Student: The target is the ribosomal silencing factor RsfS from a Spirochaetaceae bacterium: MEQLSDREQIMDCARLLAEHKGEQTIALYVGAVCSFTDYIVITTANSSGHARGLQNHLQQFLHERGLTPLNGYKRHEESSWNLVDLGFAVVHIMSREAREFYELENLWFSGDEVFRSPAG

The starting nanobody, numbered sequentially, is: QVQLQESGGGLVQPGGSLRLSCAASGSISSLDNVGWYRQAPGKQREPVAISVSGRPPNYAEPVKGRFTISRDNAQNKVYLQMNSLKPEDTAVYYCWLLQRNSYPPSWGQGTQVTVSS

The two are predicted to dock like this:
């Protein structure tokens, strides 16, 4: 039997999102540069329907791994940015427009990349 | 809701110093995760400094050794001490605050720093 580390869990999570066509999926270790979490996953959805699909796949993945979101995973009306807070990690599903506007990954310019989906 | 207000910018000679302040107000849980970035006209935003409580600060290479980030938790203020200023430091400087329950990060309207003789 093998116990998955937080790092392995997040790499699996990021891979799941990329396999379901989340574009430019990355995962960063941010424990040294973020006060409340250790990992950030960011992926891009190309439509509100795609974003909902990614959220559904993520929710199933979390359920299968016994991981429960701290924010109670509540669907919001904003389809351009969806957040799932796992405590040890936060997962962001964003539209391309929101991702470019906020440049969220720049807040952690010193973070260590642990996953990046293949370039297209 | 968090509001950030930067101040302390201005015109300064090369080699001079400025201290920027950022006043945070509103729904603030802590100043545990703060930073600065800057944007010069016609250029992309670039990071300047990150401070996380209990950790050494992180600085972008162009400013290492010249800039120092600090905070005053009692007054909800973040500071950027800028020494040995160069023309290349000319930009609008923005502070930001990241809190677990406030995405996207909060940032202010910025303060202009101009380094010119």
């Amino acid at each position: 039997m093998e116990q998955l580390s937080d790092r392995e869990q997040i790499m699996d999570c990021a891979r799941l999102l990329a396999e379901h066509k989340g574009e430019q999926t990355i995962a960063l270790y941010v424990g040294a540069v973020c006060s409340f979490t250790d990992y950030i996953v960011i992926t891009t959805a190309n439509s509100s329907g795609h974003a909902r699909g990614l959220q559904n796949h993520l929710q199933q993945f979390l359920h299968e791994r016994g991981l429960t979101p701290l924010n109670g995973y509540k669907r919001h009306e904003e389809s351009s940015w969806n957040l799932v807070d796992l405590g040890f990690a936060v997962v962001h599903i964003m539209s391309r427009e929101a991702r470019e506007f906020y440049e969220l990954e720049n807040l952690w310019f010193s973070g260590d990349e642990v996953f990046r989906s293949p370039a297209g | 809701q968090v509001q950030l207000q930067e101040s302390g910018g201005g015109l300064v000679q090369p080699g001079g110093s400025l201290r920027l302040s950022c006043a945070a107000s509103g729904s603030i849980s802590s100043l545990d995760n703060v930073g600065w970035y800057r944007q010069a006209p016609g250029k992309q935003r670039e990071p300047v400094a990150i401070s996380v409580s209990g950790r050494p600060p992180n600085y972008a290479e162009p400013v290492k050794g010249r800039f120092t980030i600090s905070r005053d938790n009692a007054q909800n203020k973040v500071y950027l001490q800028m020494n040995s200023l160069k023309p290349e430091d000319t930009a609008v400087y923005y502070c930001w605050l990241l809190q677990r329950n406030s995405y996207p990060p909060s940032w202010g309207q910025g303060t202009q720093v101009t380094v010119s003789s």

Tutor: Every structure and binding effect here is a model's prediction, at best a reasonable guess, and nothing is measured.

Student: The first candidate has N33L in CDR1 and R100L in CDR3. N33 hydrogen-bonds to the backbone of target S35, while R100 contacts target F36 and forms a salt bridge with D85. What happens?

Tutor: The modelled interface deteriorates sharply, and no reliable pose emerges. Leucine cannot make those polar bonds, though either edit could be responsible.

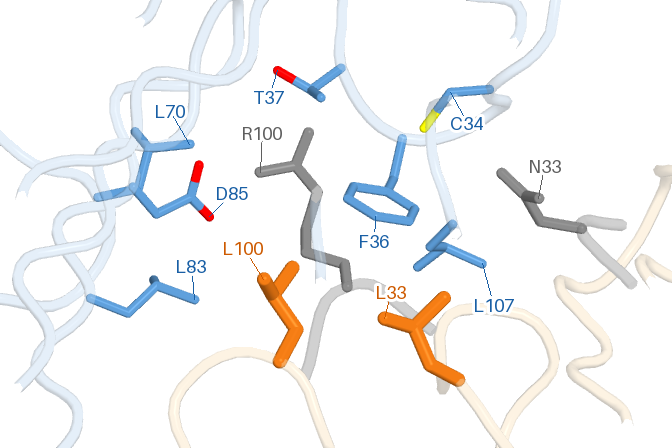
R100L and N33L near target C34, F36 and D85, with old side chains gray, new ones orange and target residues blue. In every panel, a dashed line is a polar contact in that particular model; only those that persist from model to model count as bonds in the text.

Student: What about N33T and R100S with Y103F? In CDR3, Y103 rests against target F36, W81, L83 and H92.

Tutor: It ranks lower, again without a dependable pose. Shorter polar side chains may not reach the old partners, but the edits cannot be separated.

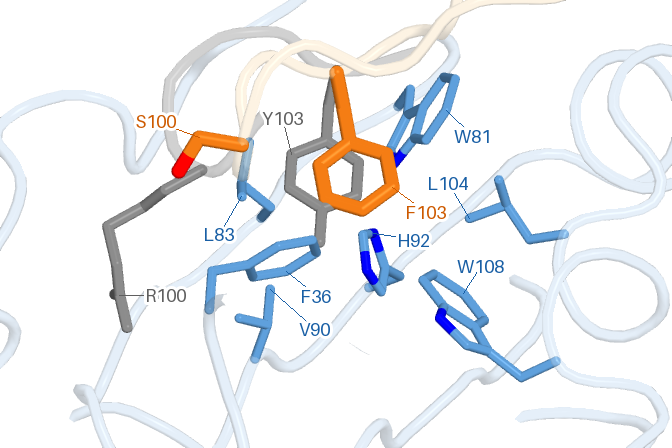
Y103F and R100S near target F36, W81 and L83.

Student: And S106R, at a CDR3 position with no lasting target contact?

Tutor: It is predicted to be tolerated, ranking about level. The arginine finds no steady partner either, so serine stays.

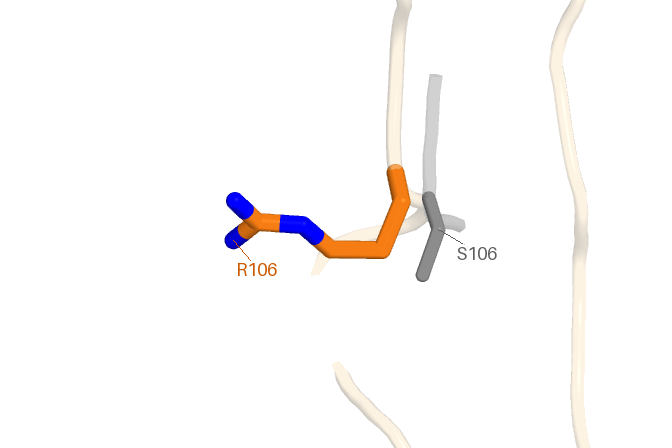
S106R, with no target residue close enough to draw.

Student: How does D32G fare? This CDR1 aspartate only grazes target S35.

Tutor: Predicted affinity is lower. Glycine grazes S35 too, and contacts shift elsewhere without explaining the drop. Perhaps it loosens the loop.

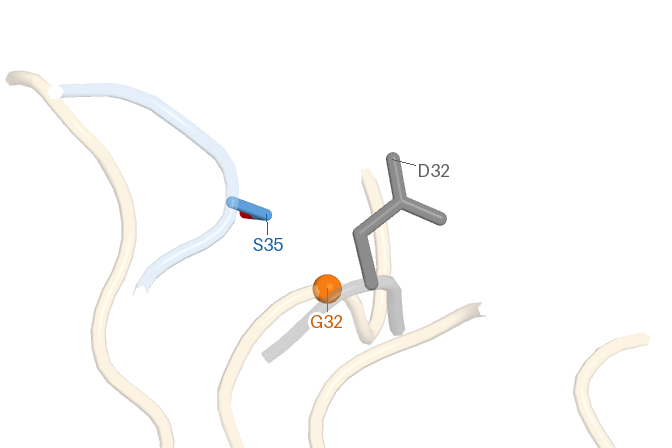
D32G beside target S35.

Student: Next come R100E, Y103I and P104D. R100 pairs with target D85, and Y103 and P104 both lean on W81.

Tutor: This is far inferior by the score, with no trustworthy placement. Glutamate may repel D85, and the other edits may spoil packing on W81.

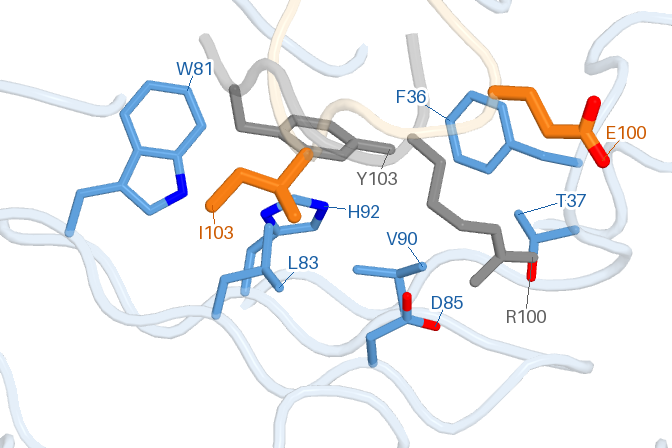
Y103I and R100E near target F36, W81 and D85, with the variant laid onto the earlier pose.

Student: What of W96R, R100K and S106R, all in CDR3? W96 touches target L107, R100 holds F36 and D85, and S106 has no partner.

Tutor: The modelled interface improves, making this the running best. R96 still touches L107, K100 keeps F36 without the salt bridge, and R106 now lies against target F101 and Y102. Since S106R alone is neutral, the gain presumably needs at least one of the other edits.

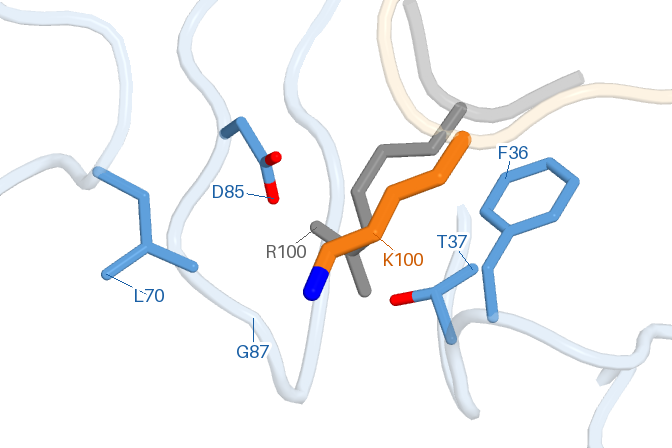
R100K near target F36 and D85.

Student: Then N33I, with I50F and V52S in CDR2? N33 bonds to the backbone of target V33 and S35, I50 touches V33 and F109, and V52 covers V33 through S35.

Tutor: It ranks much lower. I33 meets target C34, F36 and W108, F50 meets L107 and F109, and S52 hydrogen-bonds to S35. These apparently cannot replace the asparagine's bonds and the packing on V33.

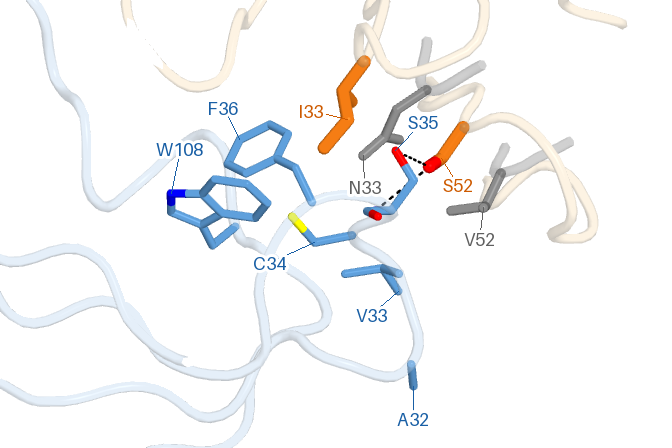
N33I and V52S near target V33, C34, S35 and F36.

Student: How about Y103R alone, where tyrosine sits on target W81 and L83?

Tutor: It is predicted to be damaging. Arginine keeps W81 and pairs with target E77, but loses L83 and approaches the similarly charged R75. A ring probably suits this patch better.

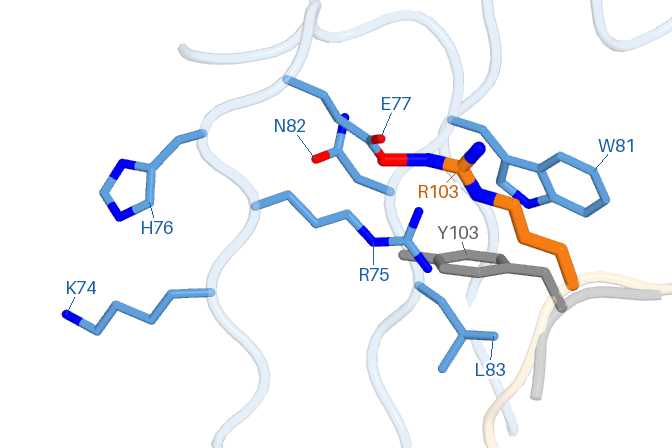
Y103R near target R75, E77, W81 and L83.

Student: And L98W with Y103F? In CDR3, L98 contacts target W108, and Y103 contacts W81 and L83.

Tutor: Predicted affinity is higher, and both edits join the running best. W98 spans target F36, L107 and W108, while F103 adds K74, R75 and H76 to the tyrosine's contacts. Broader aromatic packing likely helps, though neither edit can claim the credit alone.

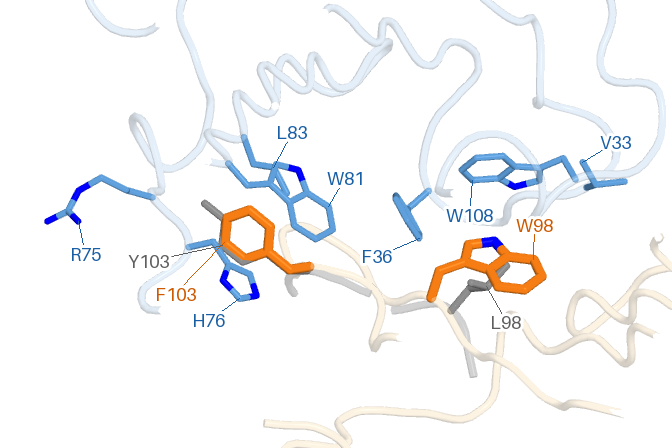
Y103F and L98W near target F36, W81, L83 and W108.

Student: What follows from I50F and F103I? I50 touches target V33 and F109, and F103 covers K74 through H76, W81 and L83.

Tutor: The modelled interface deteriorates badly, leaving the pose uncertain. Crowding at 50 or losing the ring at 103 could each explain it.

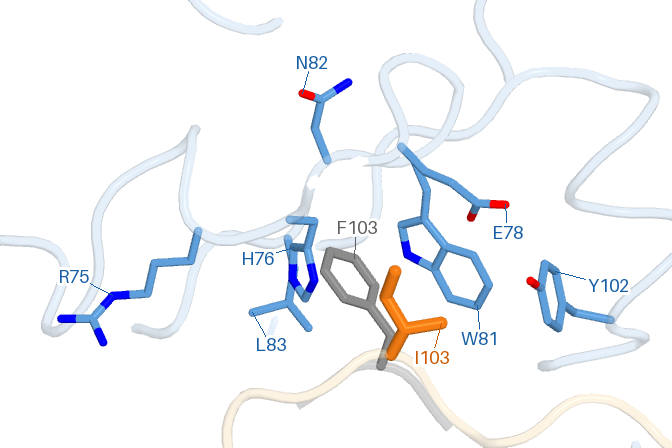
F103I near target R75, H76, W81 and L83.

Student: Now R106V, replacing the arginine that lies against target F101 and Y102?

Tutor: That ranks far lower. Valine makes no lasting contact, presumably being too short to reach those helix residues. A position that initially seems unimportant matters in this background.

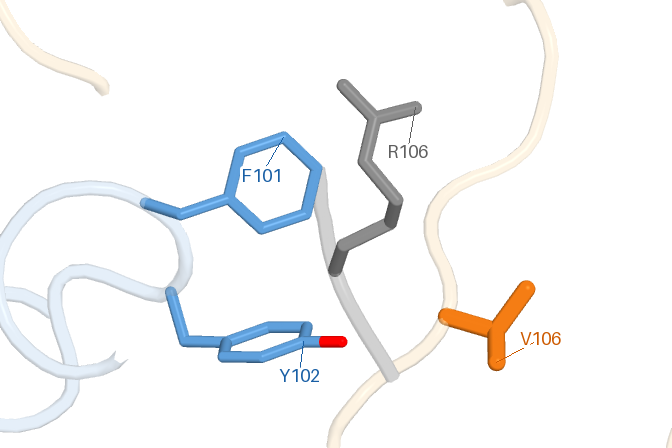
R106V beside target F101 and Y102.

Student: What does R96Y do? R96 hydrogen-bonds to the backbone of target Y102 and touches L107.

Tutor: Predicted affinity is much lower. Tyrosine bonds to the backbone of target V33 instead, and binder Y37 loses its bond to L107. The nanobody seems to settle differently, perhaps because a rigid ring fits these surroundings poorly.

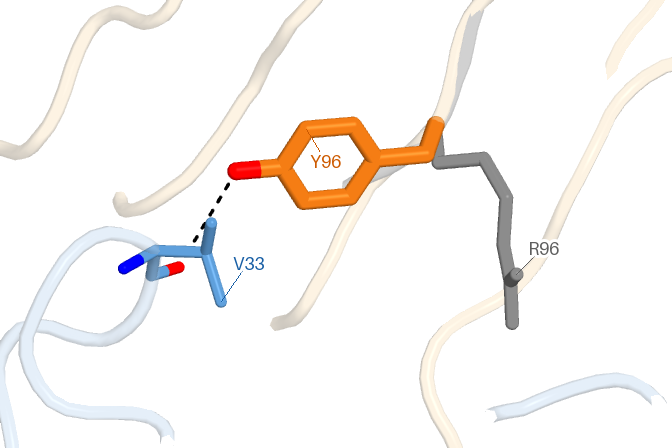
R96Y near target V33, with the old binder laid onto the new pose.

Student: And R55L, R96S and P104L? In CDR2, R55 bonds to the backbone of target G31 and A32. R96 bonds to Y102, and P104 touches W81, L104 and L107.

Tutor: The candidate is greatly inferior by the score and has no convincing pose. Removing both arginines' backbone bonds is a plausible cause, and the leucine at 104 cannot be judged separately.

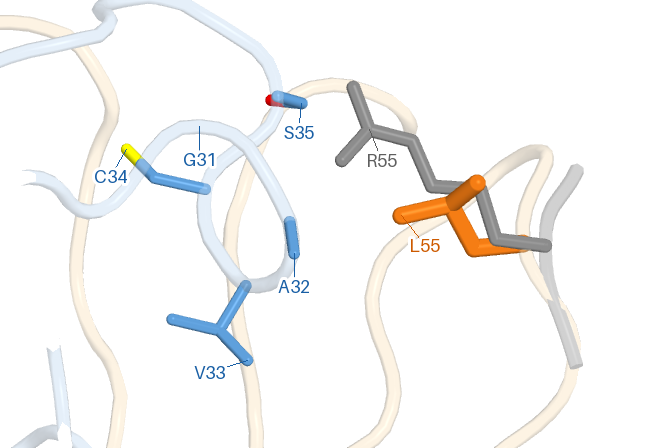
R55L near target G31 and A32, with the variant laid onto the earlier pose.

Student: What about N101Q in CDR3? N101 touches target N71 and K74, bonding to K74 through its own backbone.

Tutor: The ranking is essentially unchanged, so asparagine stays. Glutamine keeps the K74 bond and adds hydrogen bonds to N71 and the L70 backbone. Extra bonds may simply offset the cost of shedding water.

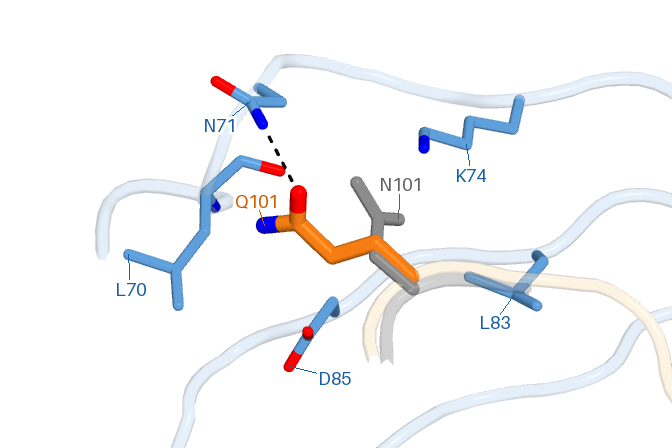
N101Q near target L70, N71 and K74.

Student: How does R55P do, given the arginine's bonds to the backbone of target G31 and A32?

Tutor: It ranks lower. Proline has no steady contact and cannot donate hydrogen bonds, which probably leaves that target loop less secure.

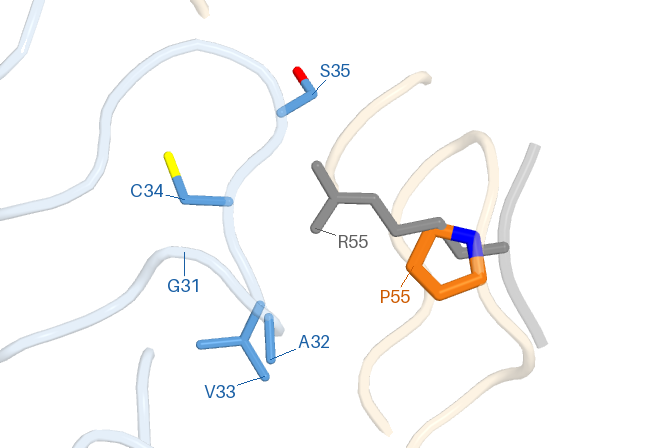
R55P near target G31 and A32.

Student: Then W98L, P104S and R106S? W98 spans target F36, L107 and W108, P104 touches W81, L104 and L107, and R106 meets F101 and Y102.

Tutor: Together they are predicted to be damaging. L98 retains F36 and W108, S104 touches W81 and Y102, and S106 has no partner. Binder N33 also loses its bonds to S35. The smaller side chains likely cover too little surface.

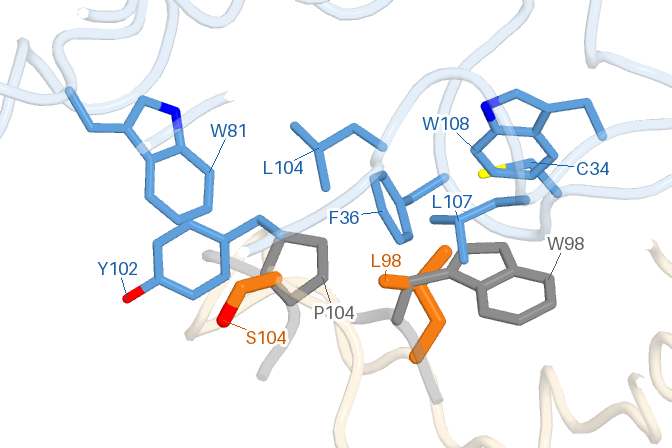
W98L and P104S near target F36, W81, L107 and W108.

Student: And P104M alone, where proline touches target W81, L104 and L107?

Tutor: It is superior by the score and becomes the running best. Methionine contacts only target L104, but binder K100 gains a salt bridge with D85, W98 reaches C34, and N58 reaches W108. Methionine's own contacts don't explain the gain, so replacing proline may let CDR3 settle better.

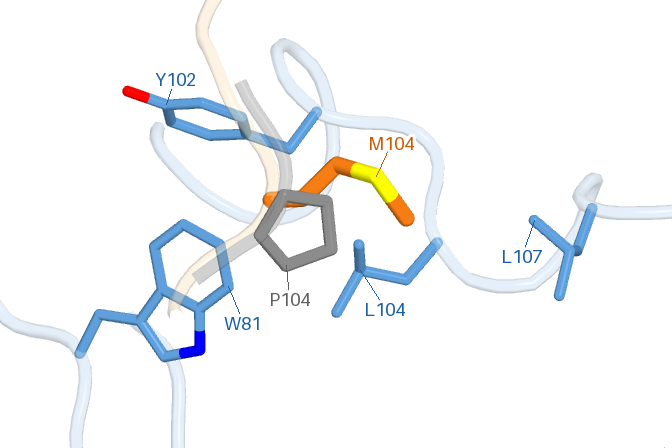
P104M near target W81, L104 and L107.

Student: Which design is best overall?

Tutor: This last one, carrying W96R, L98W, R100K, Y103F, P104M and S106R. It ranks far higher than the start and has a confidently predicted interface: QVQLQESGGGLVQPGGSLRLSCAASGSISSLDNVGWYRQAPGKQREPVAISVSGRPPNYAEPVKGRFTISRDNAQNKVYLQMNSLKPEDTAVYYCRLWQKNSFMPRWGQGTQVTVSS

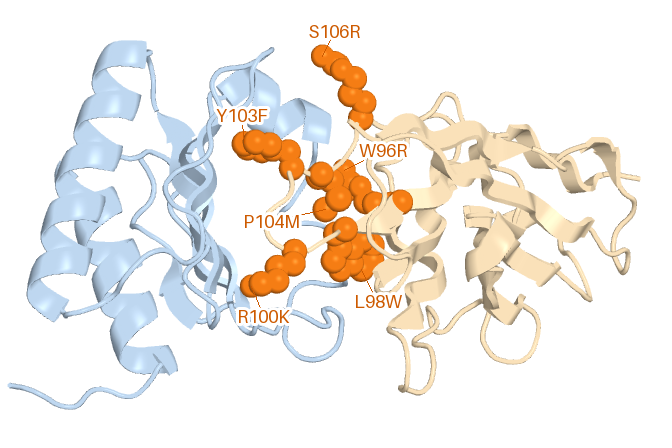
The final complex, with the target pale blue, the binder pale orange and the changed side chains as orange spheres.

Student: What does this target want from a binder?

Tutor: The predictions favor a CDR3 that combines aromatic packing with long, positive side chains. Binder W98 covers the hydrophobic patch at target F36 and L107, and F103 rests on W81 and L83. K100 faces D85, R96 bonds to the Y102 backbone, and R106 lies against F101 and Y102. Methionine is preferred to proline at 104, while 101 accepts asparagine or glutamine.

Along the target loop from G31 to F36, they favor keeping the hydrogen-bonding N33 and R55 and the compact, hydrophobic I50 and V52.

They argue against glycine at 32, proline at 55, tyrosine at 96, arginine at 103 and valine at 106. Replacing N33, enlarging I50 or removing the positive charge at 100 also looks risky, though that evidence comes only from combined edits.